The binder covers a broad surface of adenylate kinase from Brucella suis biovar 1. This surface is built from helices and loops, and it combines a small nonpolar patch, exposed backbone groups and many charged side chains. The binder is a helical minibinder of 94 residues that meets it mainly through helices 2, 3 and 4.

Target sequence: MRLILLGPPGAGKGTQAGLLTKKHGIPQLSTGDMLRAAVAQQSEIGKRAKAVMDAGQLVSDEIVNQIVSERIDAPDCANGFILDGYPRTVPQAQALSQMLSGKGLKLDAVIELKVDENALVKRMESRVAETIAKGGQVRSDDNPEAFRKRLVEYREKTAPLSSYYAGTGELRVINGMAPVEEVTAEIERILVPA

Starting binder: DAEAARVERLFDRIIAFIAASARAASGNEREDLLLFIEYIRGLRGRFRRALRRRERPLTFAEVAERAREMHYQIFGDDEAPELHDRLEEILESQ

A model of the two together, with the target as the first chain:
Amino acid sequence: MRLILLGPPGAGKGTQAGLLTKKHGIPQLSTGDMLRAAVAQQSEIGKRAKAVMDAGQLVSDEIVNQIVSERIDAPDCANGFILDGYPRTVPQAQALSQMLSGKGLKLDAVIELKVDENALVKRMESRVAETIAKGGQVRSDDNPEAFRKRLVEYREKTAPLSSYYAGTGELRVINGMAPVEEVTAEIERILVPA
Amino acid sequence: DAEAARVERLFDRIIAFIAASARAASGNEREDLLLFIEYIRGLRGRFRRALRRRERPLTFAEVAERAREMHYQIFGDDEAPELHDRLEEILESQ
Repeated sequence: MRLILLGPPGAGKGTQAGLLTKKHGIPQLSTGDMLRAAVAQQSEIGKRAKAVMDAGQLVSDEIVNQIVSERIDAPDCANGFILDGYPRTVPQAQALSQMLSGKGLKLDAVIELKVDENALVKRMESRVAETIAKGGQVRSDDNPEAFRKRLVEYREKTAPLSSYYAGTGELRVINGMAPVEEVTAEIERILVPA
Repeated sequence: DAEAARVERLFDRIIAFIAASARAASGNEREDLLLFIEYIRGLRGRFRRALRRRERPLTFAEVAERAREMHYQIFGDDEAPELHDRLEEILESQ
């Protein structure tokens, strides 16, 4: 089982990843976790990443792609993995396709959790109003305006990626507004061959 | 000068915020925050070296943009929404 999970803030992507990793015994791979691990282990690519960061530079796609390539070769990825936060660009998606093909592997699906952004903002506004009515303090991450900004940023960064995977036929869109159990069941239905 | 002082204050605010967040965090989240601080300190070192060498230092906007991009590289979209929002306030307030 080899998946990419896509979804905006509030879509439940982390919840679904947690359920799938536990059920199928596969790791969730985030770019941050992979980068940190490579640096901490002082692998050859981790040393390169550390050197560019120490120089005040961003980590290049070439370095990120190599970190991912080495990570998916690890024994705990033998039964598959869930990629989260990578790829983030079309060039990274193309590199991933070539990387997997070179390893004799392929993605089973790219799962996009589709949300109603206005409904998510409305849910947050209702939660904030309830907190205020109880005399509580609004959490800093319960700011509807900040949440809208994160949704806009996500959409702008992810739209080309979703279009790319729609064009390859790998994209599967799921209603992220459904109950958690229904979302999980739909993901697993997609992964079962017809 | 005044631009250099603005940039030094930006570094101070980012580092103070992320250090406080790291003290409150544990496990992988703490390690990610420490990695981010290391990057910001490296960026400050680059800035200070340029000043000493009478070369063009990074501007406030350039530091803010690199902080945003490194935050995205380490944390992605959805792993630290409170961290994202508070960092953005710092990057926009100067």

Both the structures and the binding effects judged from them are computed, not measured. Each step mutates the running best, initially the starting binder, and is compared with it.

## Step 1: D32N and Y39A

What do D32N and Y39A, both in binder helix 2, do to binding?

Prediction: The pair scores slightly above the start and is carried forward. Binder D32 forms a salt bridge with target R36 but lies near the negative target D33. Neutral N32 hydrogen-bonds to both, which plausibly relieves repulsion. Binder A39 still touches target M53 but gives up the tyrosine's contacts with target G56 and Q57. Neither mutation can be credited alone.

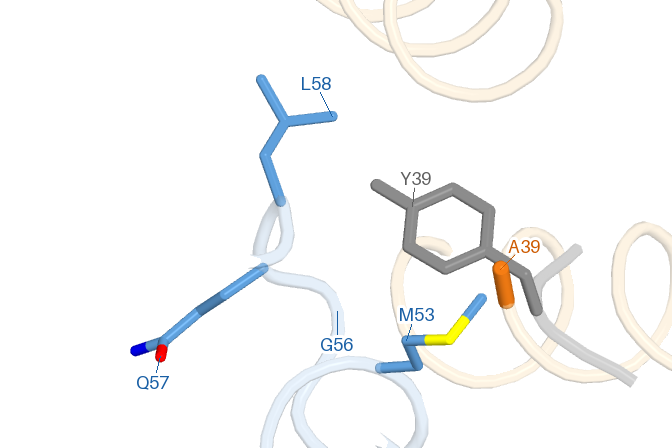
Y39A beside target M53, G56, Q57 and L58, with the old side chain gray, the new one orange and target residues blue. Dashes in these pictures mark polar contacts in a single prediction; the text goes by what most predictions agree on, which may be fewer bonds.

## Step 2: G42V and E69M

How does the binder respond to G42V in helix 2 with E69M in helix 3?

Prediction: Computed binding goes down sharply. Binder G42 originally grazes target residues M53 to G56, and binder E69 rests against target L58. The mutant cannot be placed reliably on the target, so its contacts are unknown. A branched valine may not fit where glycine sits, though E69M could contribute.

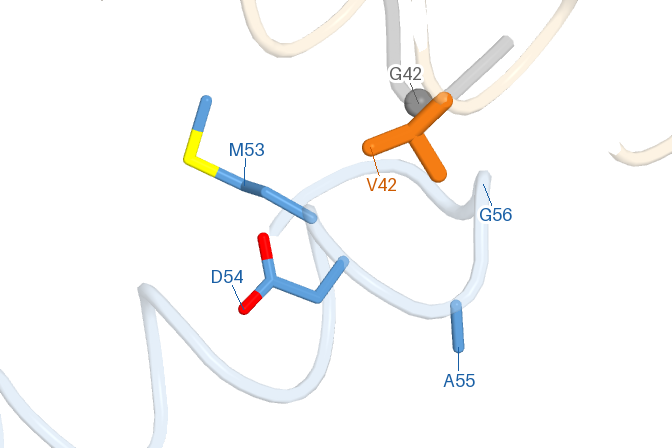
G42V with target M53, D54, A55 and G56.

## Step 3: G42F and L43Y

What follows when G42F and L43Y put neighboring aromatic rings on helix 2?

Prediction: The pair is predicted to be severely damaging. Binder G42 and L43 both lie by target G56 beforehand, and no dependable arrangement of the complex emerges afterward. Crowding against this target loop is a reasonable inference, but either ring could be responsible.

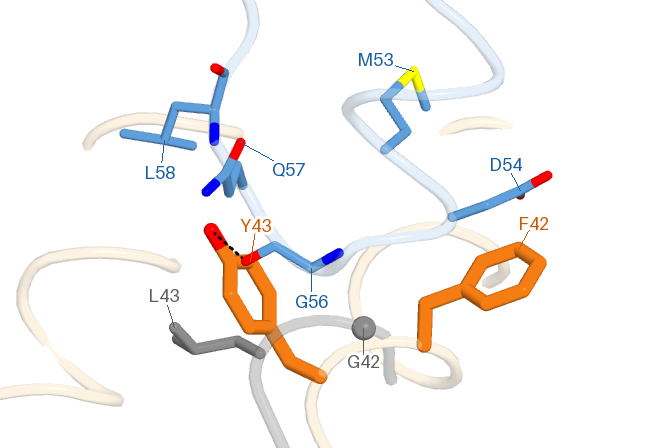
G42F and L43Y with target M53, D54, G56, Q57 and L58.

## Step 4: A39M and Y72Q

Does A39M in helix 2, together with Y72Q in helix 3, shift the result?

Prediction: The variant scores level with the running best and is not kept. Binder M39 reaches target L58 as well as M53, while binder Q72 retains target R88 but loses K157. The gain and loss may cancel, or both may matter little.

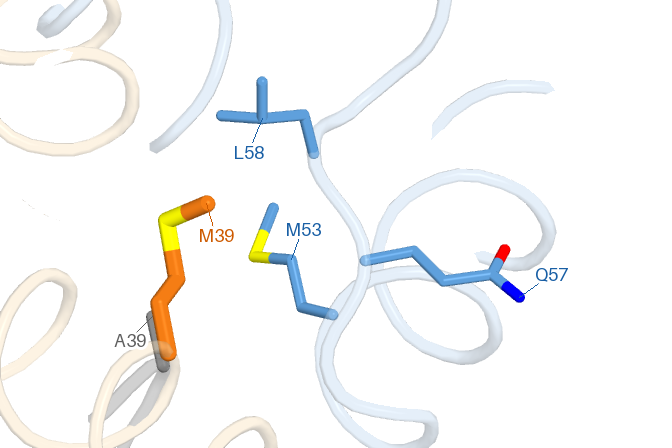
A39M with target M53, Q57 and L58.

## Step 5: P81W

What is the effect of P81W in helix 4?

Prediction: Computed binding holds steady, so proline stays. Binder P81 lies against target D141 and R150. Tryptophan keeps R150 and exchanges D141 for target P9 and F147, nonpolar partners that suit its ring but bring no evident benefit.

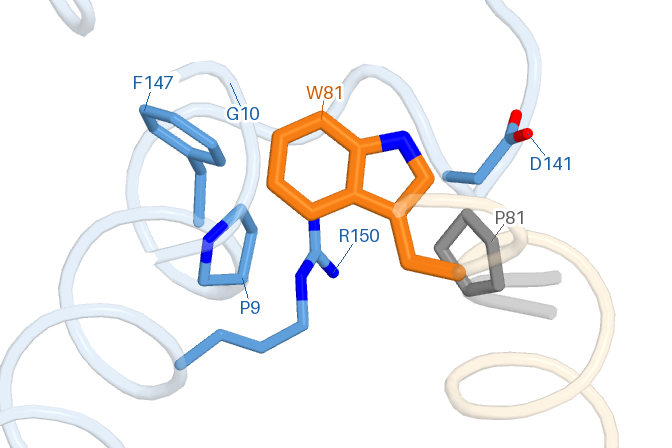
P81W with target P9, D141, F147 and R150.

## Step 6: M70Y

How does M70Y in helix 3 compare with the running best?

Prediction: It scores about the same and is set aside. Binder M70 touches target G56 and L58. Tyrosine lies against target Q57 and L58 and hydrogen-bonds to the backbone of G56 and Q57. Those bonds may only repay the cost of taking its hydroxyl out of water.

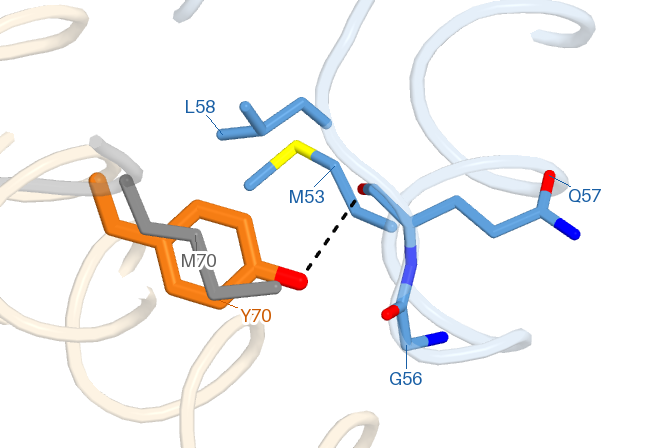
M70Y with target M53, G56, Q57 and L58.

## Step 7: E92S

What happens when E92S removes a charge from helix 4?

Prediction: The mutation is predicted to be tolerated, without a gain, and is not adopted. In the running best, binder E92 only brushes target K149, and serine has no lasting target contact. There seems to be little to lose here.

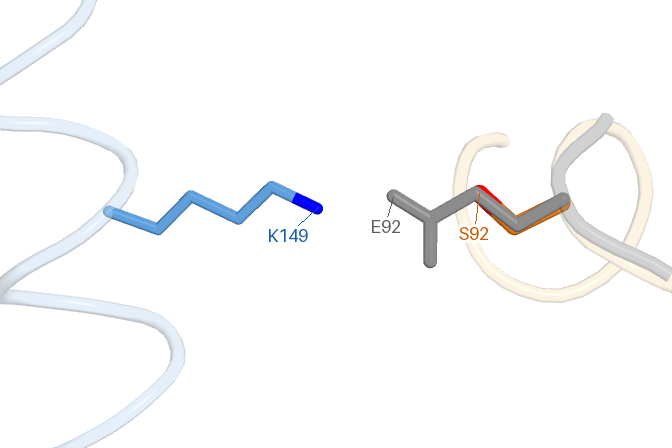
E92S with target K149.

## Step 8: R46H

Where does R46H in helix 2 leave the design?

Prediction: Predicted affinity is essentially unchanged, and arginine remains. Binder R46 skims target A55, G56 and Q57, and the shorter histidine still skims A55 and Q57. Trading one marginal contact for another fits the flat result.

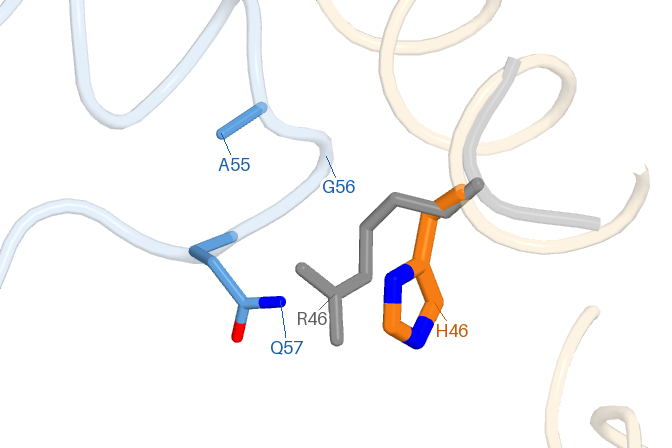
R46H with target A55, G56 and Q57.

## Step 9: P81R and H84R

What comes of placing two arginines on helix 4 through P81R and H84R?

Prediction: Computed binding hardly moves, and the running best stands. Binder R81 touches target P9 and R150, bringing two positive charges close together. Binder R84 loses the histidine's contact with target R150 and its hydrogen bond to target E153. These local contacts do not explain why no penalty appears.

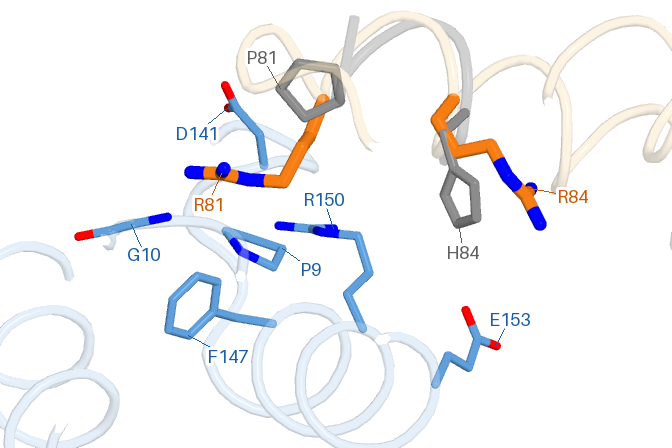
P81R and H84R with target P9, D141, R150 and E153.

## Step 10: Y72W and E92Q

How do Y72W in helix 3 and E92Q in helix 4 fare?

Prediction: They score on a par with the running best and are not retained. Like tyrosine, binder W72 lies against target R88 and K157, and its backbone adds a hydrogen bond to R88. Binder Q92 loses a faint contact with target K149. A larger ring at position 72 seems to offer little.

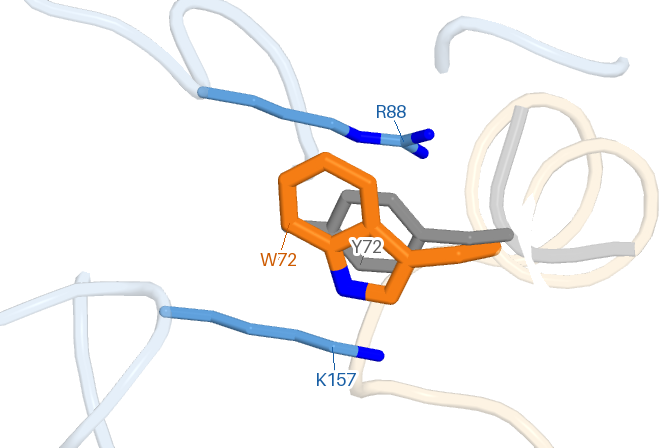
Y72W with target R88 and K157.

## Step 11: E79N

Does E79N, in the binder loop between helices 3 and 4, alter binding?

Prediction: Predicted affinity stays about where it is, so glutamate is kept. Binder E79 has only a glancing contact with target S30, and asparagine has an equally slight one with target D84. Neither appears to support much of the interface.

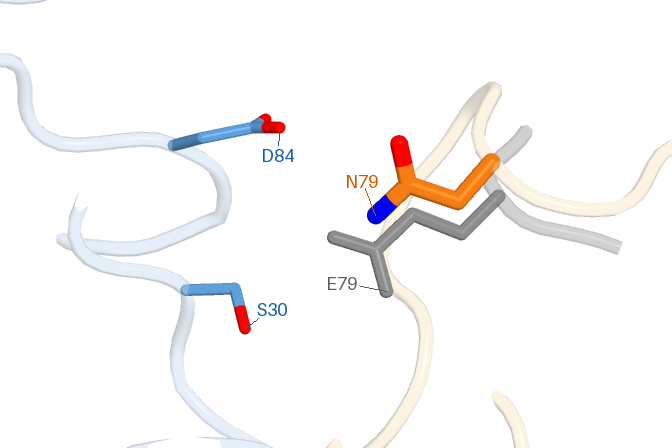
E79N with target S30 and D84.

## Step 12: E31D and E69I

What results from E31D in helix 2 combined with E69I in helix 3?

Prediction: The pair is predicted to be tolerated but no better, and is left behind. Binder D31 still touches target R36 without the glutamate's salt bridge, suggesting that this bridge is dispensable. Binder I69 meets target L58 just as glutamate does, so that contact probably needs no charge.

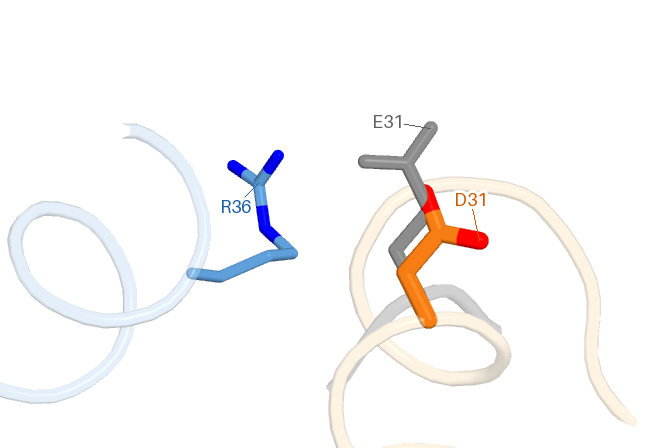
E31D with target R36.

## Step 13: E31G and Y72D

What do E31G in helix 2 and Y72D in helix 3 do together?

Prediction: Predicted affinity increases, and this variant becomes the running best. Binder D72 replaces the ring's contacts against target R88 and K157 with a salt bridge to K157. Binder G31 loses the bridge to target R36 and scarcely reaches it. Since the variants with glutamine or tryptophan at 72 bring no gain, negative charge is a plausible cause, although the share of E31G is not isolated.

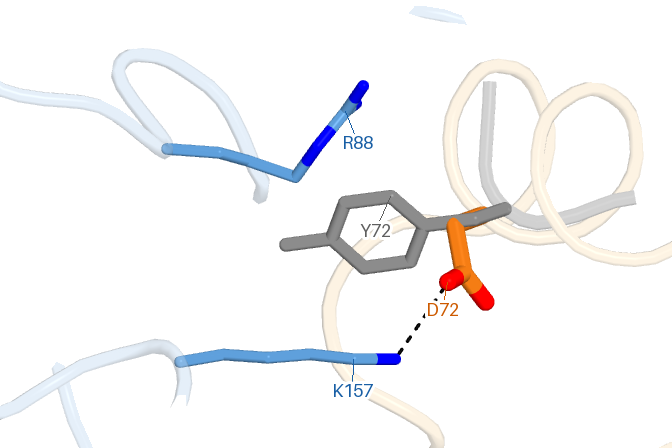
Y72D with target R88 and K157.

## Step 14: N28D and I37L

How does the design fare with N28D and I37L in helix 2?

Prediction: Computed binding is much the same, and neither mutation is kept. Binder D28 turns a hydrogen bond with target R36 into a salt bridge but sets its charge beside target D33, so attraction and repulsion may offset each other. Binder position 37 stays clear of the target with either residue.

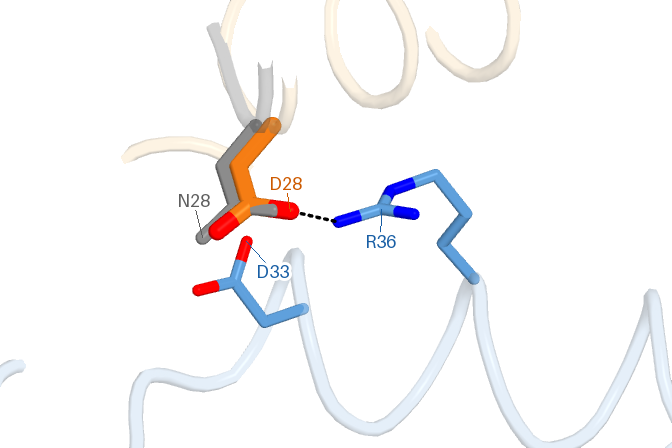
N28D with target D33 and R36.

## Step 15: G76T

What does G76T do in the loop after helix 3?

Prediction: It is predicted to be slightly advantageous and is carried forward. Binder G76 has no persistent target contact, whereas threonine rests against target D84. The backbone of neighboring binder F75 also gains a hydrogen bond to target R88. Threonine may both add contact and steady the loop.

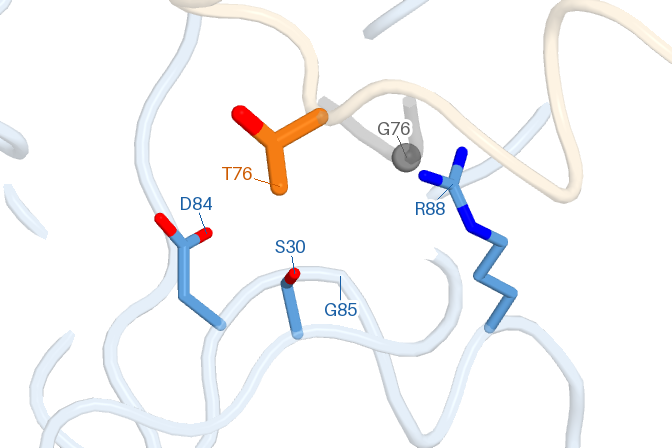
G76T with target S30, D84, G85 and R88.

## Step 16: E82D and E88M

What is the outcome of E82D with E88M in helix 4?

Prediction: The pair scores about even with the running best and is not adopted. The shorter binder D82 loses the hydrogen bond to target S140. Binder M88 removes a negative charge near target E153 but finds no steady partner. A lost bond and eased repulsion may balance.

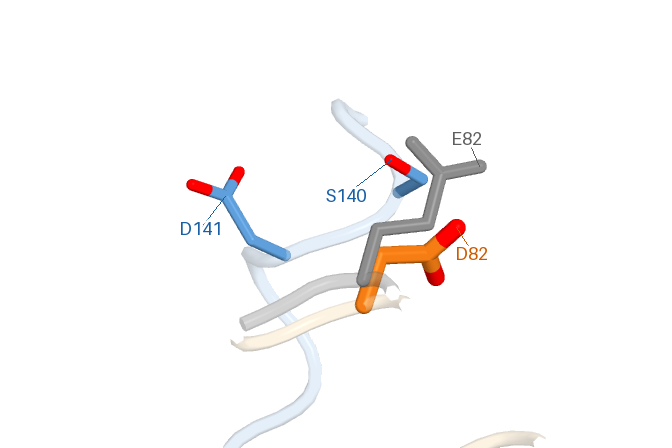
E82D with target S140 and D141.

## Step 17: G42L and Q73T

How do G42L in helix 2 and Q73T in helix 3 affect the complex?

Prediction: Predicted affinity decreases greatly, and both are discarded. Binder L42 presses against target M53 and D54, which glycine only grazes. Binder Q73 touches target L58 and V59 and hydrogen-bonds to the V59 backbone, while threonine merely skims target T31, G32 and V64. Crowding at 42, the lost glutamine contacts, or both could account for the drop.

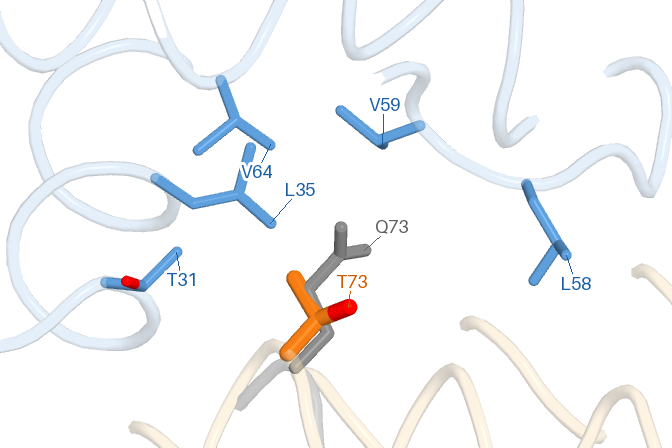
Q73T with target T31, L35, L58, V59 and V64.

## The overall best

The design from step 15 is the overall best and scores far above the start. It carries E31G, D32N, Y39A, Y72D and G76T.

Final binder: DAEAARVERLFDRIIAFIAASARAASGNERGNLLLFIEAIRGLRGRFRRALRRRERPLTFAEVAERAREMHDQIFTDDEAPELHDRLEEILESQ

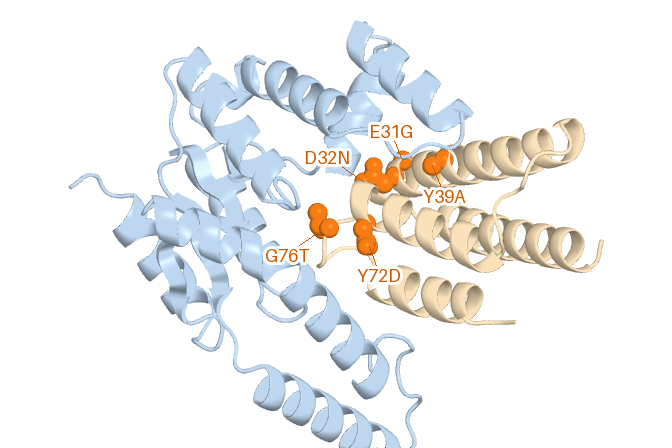
The whole final complex, with the target pale blue, the binder pale orange and side chains that differ from the start as orange spheres.

## What this target wants from a binder

On helix 2, the predictions favor a neutral hydrogen-bonding side chain at binder position 32, beside the opposite charges of target D33 and R36. Binder L35, never varied, supplies nonpolar contact with target L35 and M53, and alanine appears sufficient at binder position 39.

On helix 3 and the following loop, they favor an acid at binder position 72 facing target K157, glutamine at 73 reaching the target V59 backbone, and threonine at 76 against target D84. Only the threonine's slight benefit is isolated by a single mutation. Binder D77 adds a salt bridge to target K13, and binder D85 in helix 4 pairs with target R150, though neither is tested.

The main thing to avoid appears to be bulk at binder position 42. Every variant that replaces this glycine scores far below the running best, although each carries a second mutation. Larger aromatic side chains at binder positions 70, 72 and 81 add contacts without raising predicted affinity. Overall, the predictions favor matching local charge and leaving room for target residues M53 to G56.